# Designing a minibinder against a Rhodobacterales DUF4102 domain-containing protein

Target sequence: MTAPLFHRETDDRYHGEIARHGRFRVVACKDGLQWIVQRRKAGAGGRWVALGYFRTRDALLRLWTALDCPVGPDLAHLPRTFGGSAHG

Starting binder, 91 residues: SLSKEEAIEAGKQLLAFVSGASPNDVEAYTTELFDKKKGKLVTVVIAKYDAPGNHNVLVLVMDDDADDVDEKIKEIIKEYYKKIDAEEANQ

Here is the predicted structure of the unmutated complex.
């Protein structure tokens, strides 16, 4: 891999990816506002489409488990709210 | 496949579930966004839930071949959260 900028939240190699399972993943928004649950688009392009935008871990995890995705440590250890490191 | 009405209801049910709320408390609607790469309008469902300290948005893209609508969707969500953040700062 050369040093390309993967700054688009929809890119397969987006640097803010937190967890992935099958055709679903969770990323941190590049603007530092929220978590985004995404679904992989069909085809070879490696692009993703947003399903939901969440500021709380609980809402994020409810969608994630409703999609039959297992909760691993990368998601289980998220703070209760996005950006809550100071309240942690 | 889903009609617009079926998609709106599905959006309400799912967002209510993830928000821990009643579907009656979810606002959902369709909007059309121009997909420049496909040269056509793409229909999306936007569902919103708003309560103090619990604001969530769910988006359903109705066209599986949509290619260039993600930035427009993100801008809608950003403006929504700017409004919510400003309102909560004033309480």
């Amino acid at each position: 891999m050369t040093a390309p900028l993967f700054h688009r939240e929809t890119d397969d190699r987006y640097h803010g990816e937190i967890a992935r399972h099958g055709r679903f993943r969770v990323v941190a928004c590049k603007d530092g506002l929220q978590w985004i649950v995404q679904r992989r688009k069909a085809g070879a392009g490696g692009r993703w489409v947003a399903l939901g935008y969440f500021r709380t871990r609980d809402a994020l995890l409810r969608l994630w488990t409703a999609l039959d995705c297992p909760v691993g440590p990368d998601l289980a250890h998220l703070p209760r709210t996005f950006g809550g490191s100071a309240h942690g | 496949s889903l009609s617009k009405e079926e998609a709106i209801e599905a959006g309400k049910q799912l967002l209510a579930f993830v928000s821990g709320a009643s579907p009656n408390d979810v606002e959902a609607y369709t909007t059309e966004l121009f997909d420049k790469k496909k040269g056509k309008l793409v229909t999306v469902v936007i569902a919103k839930y708003d309560a103090p300290g619990n604001h969530n948005v769910l988006v359903l893209v109705m066209d599986d071949d949509a290619d260039d609508v993600d930035e427009k969707i993100k801008e809608i969500i950003k403006e929504y959260y700017k409004k919510i953040d400003a309102e909560e700062a004033n309480q």

The site centres on a target strand whose L51 and Y53 form backbone hydrogen bonds with binder strand 3. Binder helix 1 rests on target R62, L63 and A66, while helix 2 covers target Y53 and reaches the charged E9, D31 and R55 around it.

All structures and binding changes here are computed predictions, not laboratory measurements. Each trial makes swaps in the incumbent, the best binder so far.

## Trial 1: V18Y, S19Y, V59W, I77Q

Binder V18 touches target R62 and L63, S19 grazes target R62, and V59 and I77 meet target Y53. Once these swaps are introduced, the predicted interaction weakens, and they are dropped. No reliable pose emerges, perhaps because the aromatic rings crowd the interface.

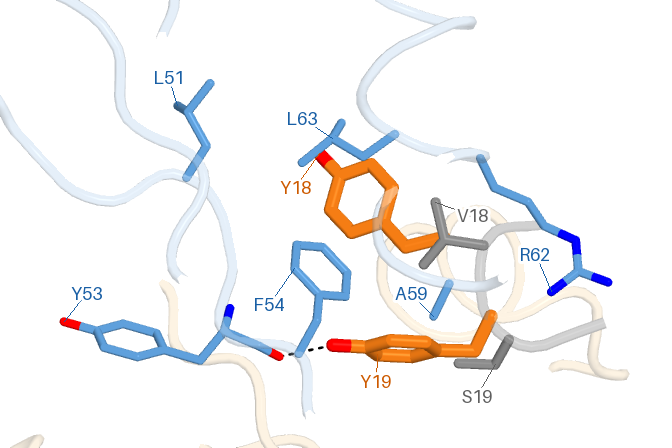
V18Y and S19Y with target L51, Y53, R62 and L63; old side chains are gray, new ones orange and target residues blue. Each close-up shows one of several predicted models, with close polar atoms joined by dashes; some don't hold up in repeat predictions, and the text doesn't count them.

## Trial 2: D70P

Binder D70, in helix 2, touches target T10. Relative to the incumbent, D70P is predicted to disfavor complex formation and is discarded. The binder's placement becomes uncertain. Proline restricts the backbone and may distort this part of the helix.

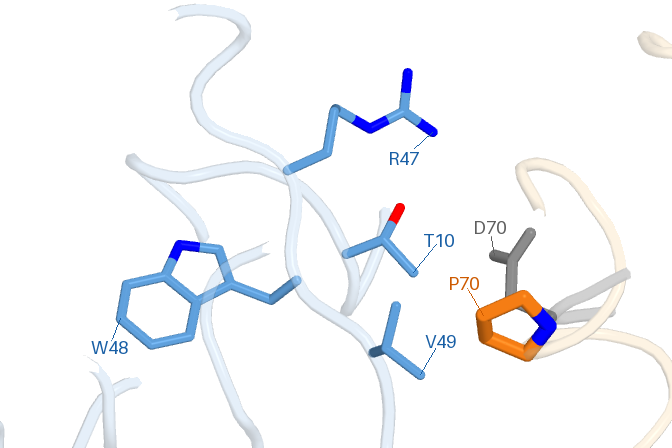
D70P with target T10, R47, W48 and V49.

## Trial 3: N56H, L58F, D70M, Y81Q

Binder N56 touches target F54, L58 grazes the target strand, D70 meets target T10, and Y81 lies against target Q34 and R55. The expected effect is weaker binding, so the incumbent stays. Without a dependable pose, contacts cannot explain the loss.

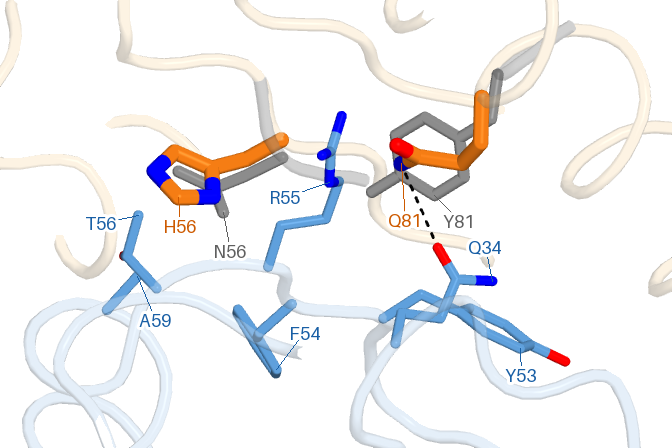
N56H and Y81Q with target Q34, F54 and R55.

## Trial 4: F17K, V18I

Binder F17 and V18 together cover target R62, L63 and A66. The variant's affinity is estimated to be lower than the incumbent's, and neither swap is kept. Its pose is unresolved, though lysine beside target R62 could cause repulsion.

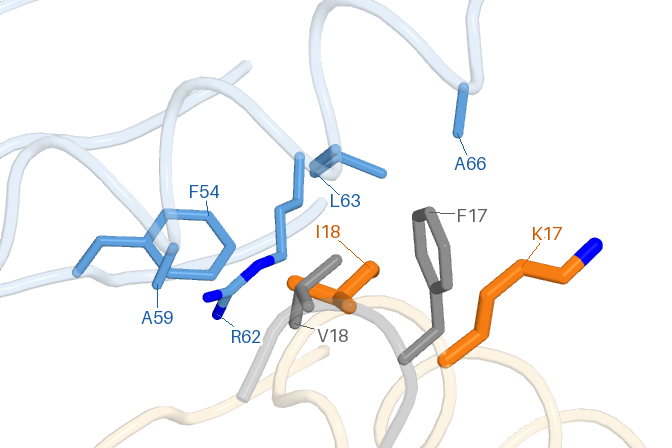
V18I and F17K with target R62, L63 and A66.

## Trial 5: V61L, A66L, I73K, D85F

Binder V61 and I73 touch target V49 and Y53 respectively. The backbone of binder A66 hydrogen-bonds to target K41, and D85 forms a salt bridge with target R55. With these swaps, the modelled interaction weakens, and they are dropped. No clear pose results; burying a lysine or losing the bridge might contribute.

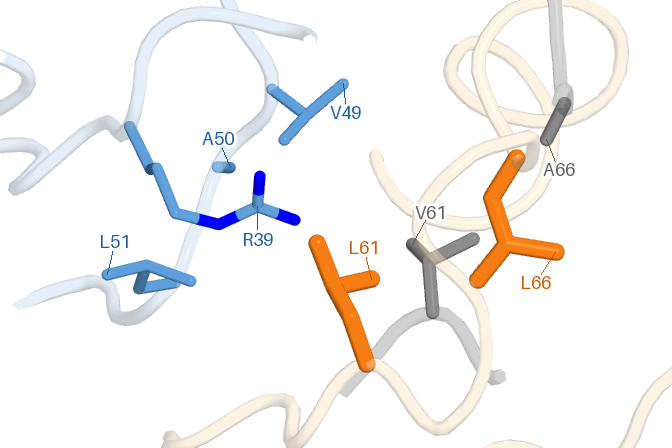
V61L and A66L with target R39, V49, A50 and L51.

## Trial 6: I73V

Binder I73, in helix 2, rests on target Y53. I73V seems to leave predicted complex formation about unchanged and is not adopted. Valine still reaches the ring, suggesting that the extra methyl group is dispensable.

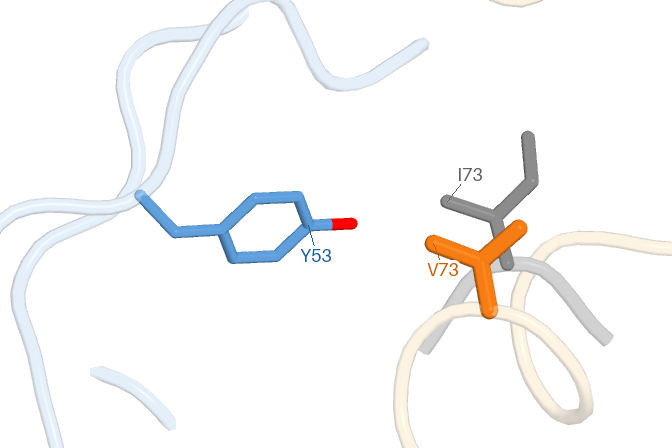
I73V with target Y53.

## Trial 7: V18W, I77L

Binder V18 contacts target R62 and L63, and I77 contacts target Y53. Binding is expected to get weaker, so the incumbent stands. The binder cannot be placed reliably. Tryptophan may be too bulky against the target helix, though its effect is not isolated.

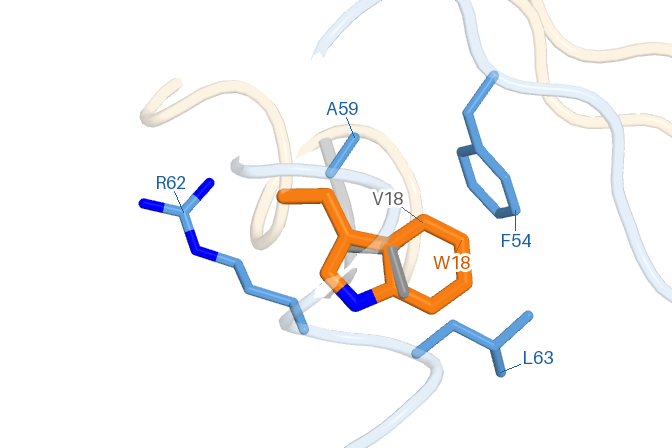
V18W with target F54, A59, R62 and L63.

## Trial 8: F17L

Binder F17, in helix 1, lies against target R62 and A66. The variant's estimated affinity is close to the incumbent's, and F17 stays. Leucine only brushes those residues, which suggests that the ring's packing contributes little.

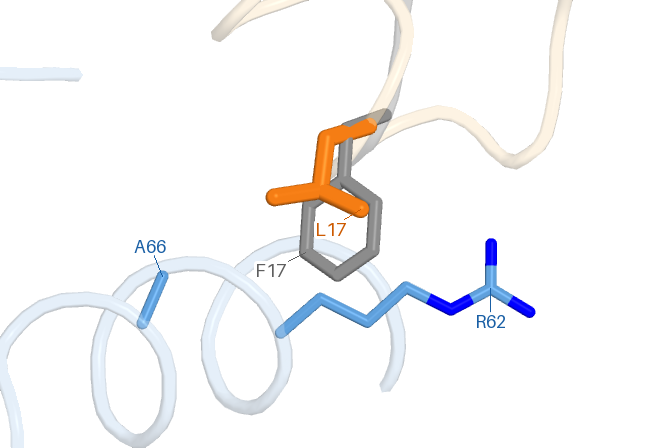
F17L with target R62 and A66.

## Trial 9: L14A, L58Y

Binder L14 touches target L63, while L58 grazes target L51 and G52. With both swaps, the predicted interaction persists essentially unaltered, and neither is kept. Binder A14 loses steady contact, while Y58 settles against target L51. The changes may cancel, or both may matter little.

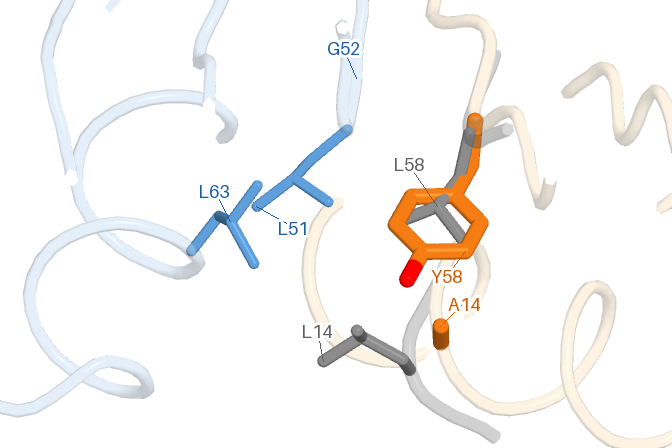
L58Y and L14A with target L51, G52 and L63.

## Trial 10: N56V, V59I, I77Y, K78H

Binder N56 touches target F54, V59 and I77 meet target Y53, and K78 forms a salt bridge with target D31. The swaps are predicted to disfavor complex formation and are discarded. No trustworthy pose remains. Crowding around target Y53 and loss of the lysine's charge are plausible causes.

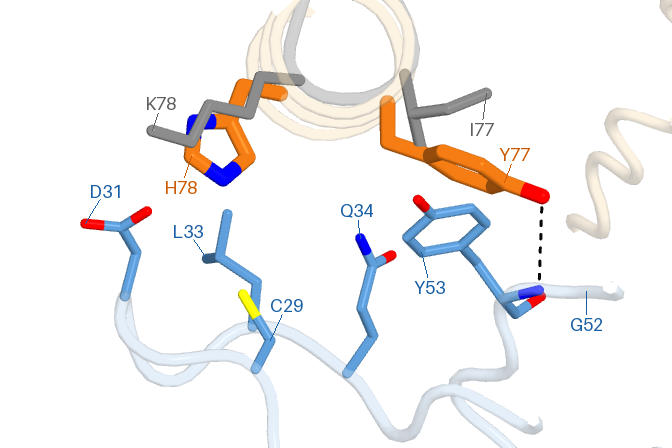
K78H and I77Y with target D31, L33, Q34 and Y53.

## Trial 11: F17I, N56L, D67H, I77V

Binder F17 touches the target helix, N56 meets target F54, D67 pairs with target K41, and I77 rests on target Y53. The computed effect is weaker binding, so the incumbent remains. The pose is too uncertain to single out a cause.

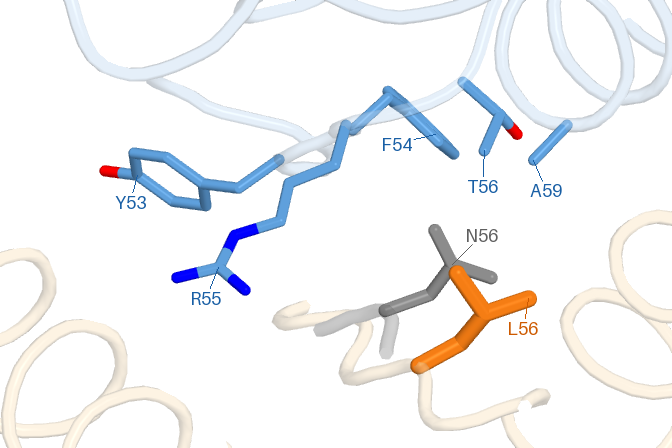
N56L with target F54, R55 and T56.

## Trial 12: N56L, I73V, K74Y, Y81W

Binder N56 and I73 touch target F54 and Y53 respectively, and Y81 meets target Q34 and R55. Binder K74 forms a salt bridge with target E9 but sits near the positive target K30. Affinity is estimated to be close to that of the incumbent, which stays.

Binder Y74 now hydrogen-bonds to target D31, and W81 to target Q34, while L56 and V73 keep their packing partners. Binder V59 loses its backbone bond to target L51, possibly offsetting the gains.

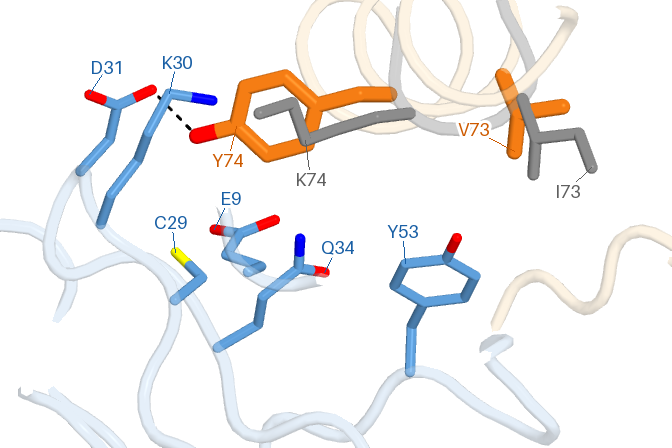
K74Y and I73V with target E9, K30, D31 and Y53.

## Trial 13: K74Y

Binder K74, near target E9 and K30, now changes alone. Once K74Y is introduced, the predicted interaction strengthens greatly, and this variant becomes the incumbent.

The tyrosine hydrogen-bonds to target E9 and D31. It probably suits this patch of mixed charge by engaging the acids without repelling target K30. Elsewhere, binder H55 and N56 gain hydrogen bonds to the backbone of target R55, although D67 loses its bridge to target K41. The accompanying swaps in trial 12 apparently mask the benefit.

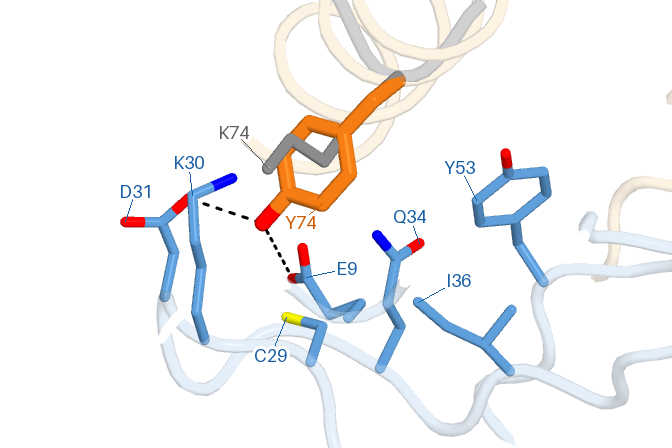
K74Y with target E9, C29, K30 and D31.

## Trial 14: N56L, A66S

Binder N56 now touches target F54 and hydrogen-bonds to the backbone of target R55. The backbone of binder A66 bonds to target K41. Relative to the incumbent, the swaps are predicted to disfavor complex formation strongly, and both are dropped.

No reliable pose emerges. Leucine's side chain cannot hydrogen-bond, which could explain this loss and the masked benefit in trial 12, but A66S may also contribute.

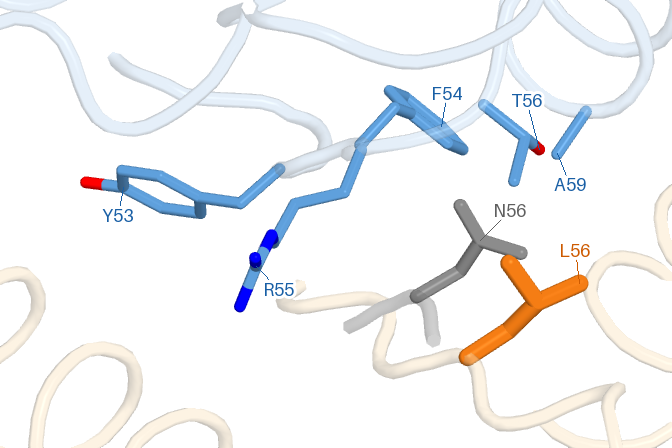
N56L with target Y53, F54, R55 and T56.

## Trial 15: D70E, Y81F

In the incumbent, binder D70 forms a salt bridge with target R47. Binder Y81 touches target Q34, Y53 and R55 and hydrogen-bonds to the backbone of target Y53. Binding is expected to get much stronger, and both swaps join the incumbent.

Binder E70 lies against target T10 and V49 and hydrogen-bonds to the backbone of target A50, plausibly thanks to its longer reach. Binder F81 stays against target Q34 and R55, so the hydroxyl seems dispensable. Binder Y74 also gains contact with target C29 and I36. Neither swap can be credited alone.

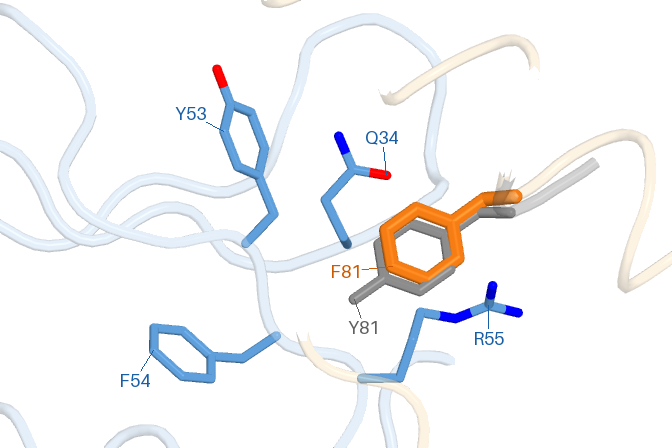
Y81F with target Q34, Y53, F54 and R55.

## Trial 16: S19T, K72A, I77V, Y80W

Binder S19 grazes target A59 and R62, and I77 rests on target Y53. Binder K72 and Y80, in helix 2, make no steady target contact. The variant's affinity is estimated to be higher than the incumbent's, and all four swaps are kept.

Binder V77 still meets target Y53, T19 brushes target A59, and binder A72 and W80 stay off the interface. Binder N56 gains a hydrogen bond to target T56. These contacts do not clearly explain the gain.

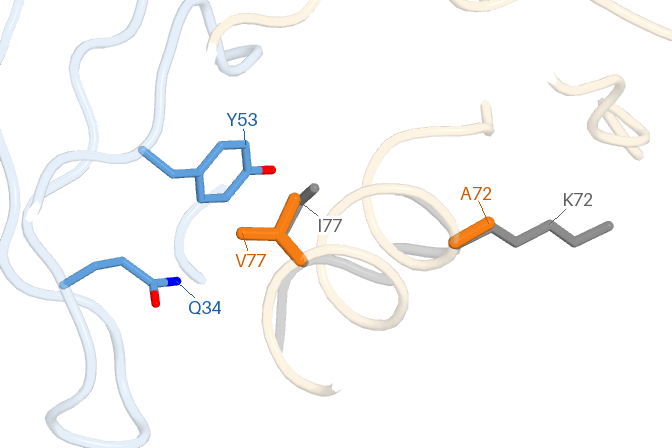
I77V and K72A with target Q34 and Y53.

## The final design

The best design carries S19T, D70E, K72A, K74Y, I77V, Y80W and Y81F, and is predicted to bind far better than the start.

Final sequence: SLSKEEAIEAGKQLLAFVTGASPNDVEAYTTELFDKKKGKLVTVVIAKYDAPGNHNVLVLVMDDDADDVEEAIYEIVKEWFKKIDAEEANQ

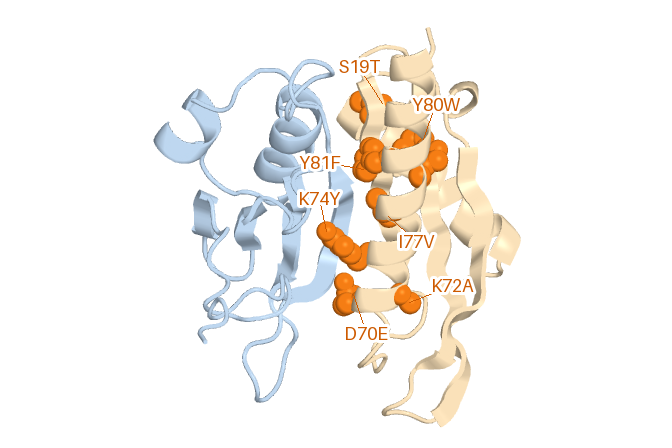
The final complex, with the target pale blue, the binder pale orange and changed side chains as orange spheres.

## What this target wants

The predictions favor a binder strand that pairs through positions 55, 57 and 59 with target R55, Y53 and L51, with a hydrogen-bonding asparagine at binder position 56. Aliphatic side chains at binder 57, 59, 73 and 77 surround target Y53, and valine appears large enough.

On helix 2, the clearest preference is tyrosine over lysine at 74, facing target E9, K30 and D31. Glutamate at 70 and phenylalanine at 81 are favored as a pair, while binder K78 and D85 retain salt bridges to target D31 and R55. On helix 1, V18 holds against the target helix, and positions 14 and 17 tolerate the smaller residues tried.

The predictions disfavor proline at binder 70. Less certainly, since these swaps come in groups, they argue against large aromatics at 18, 59 or 77, lysine at 17 or 73, and replacing binder N56, K78 or D85.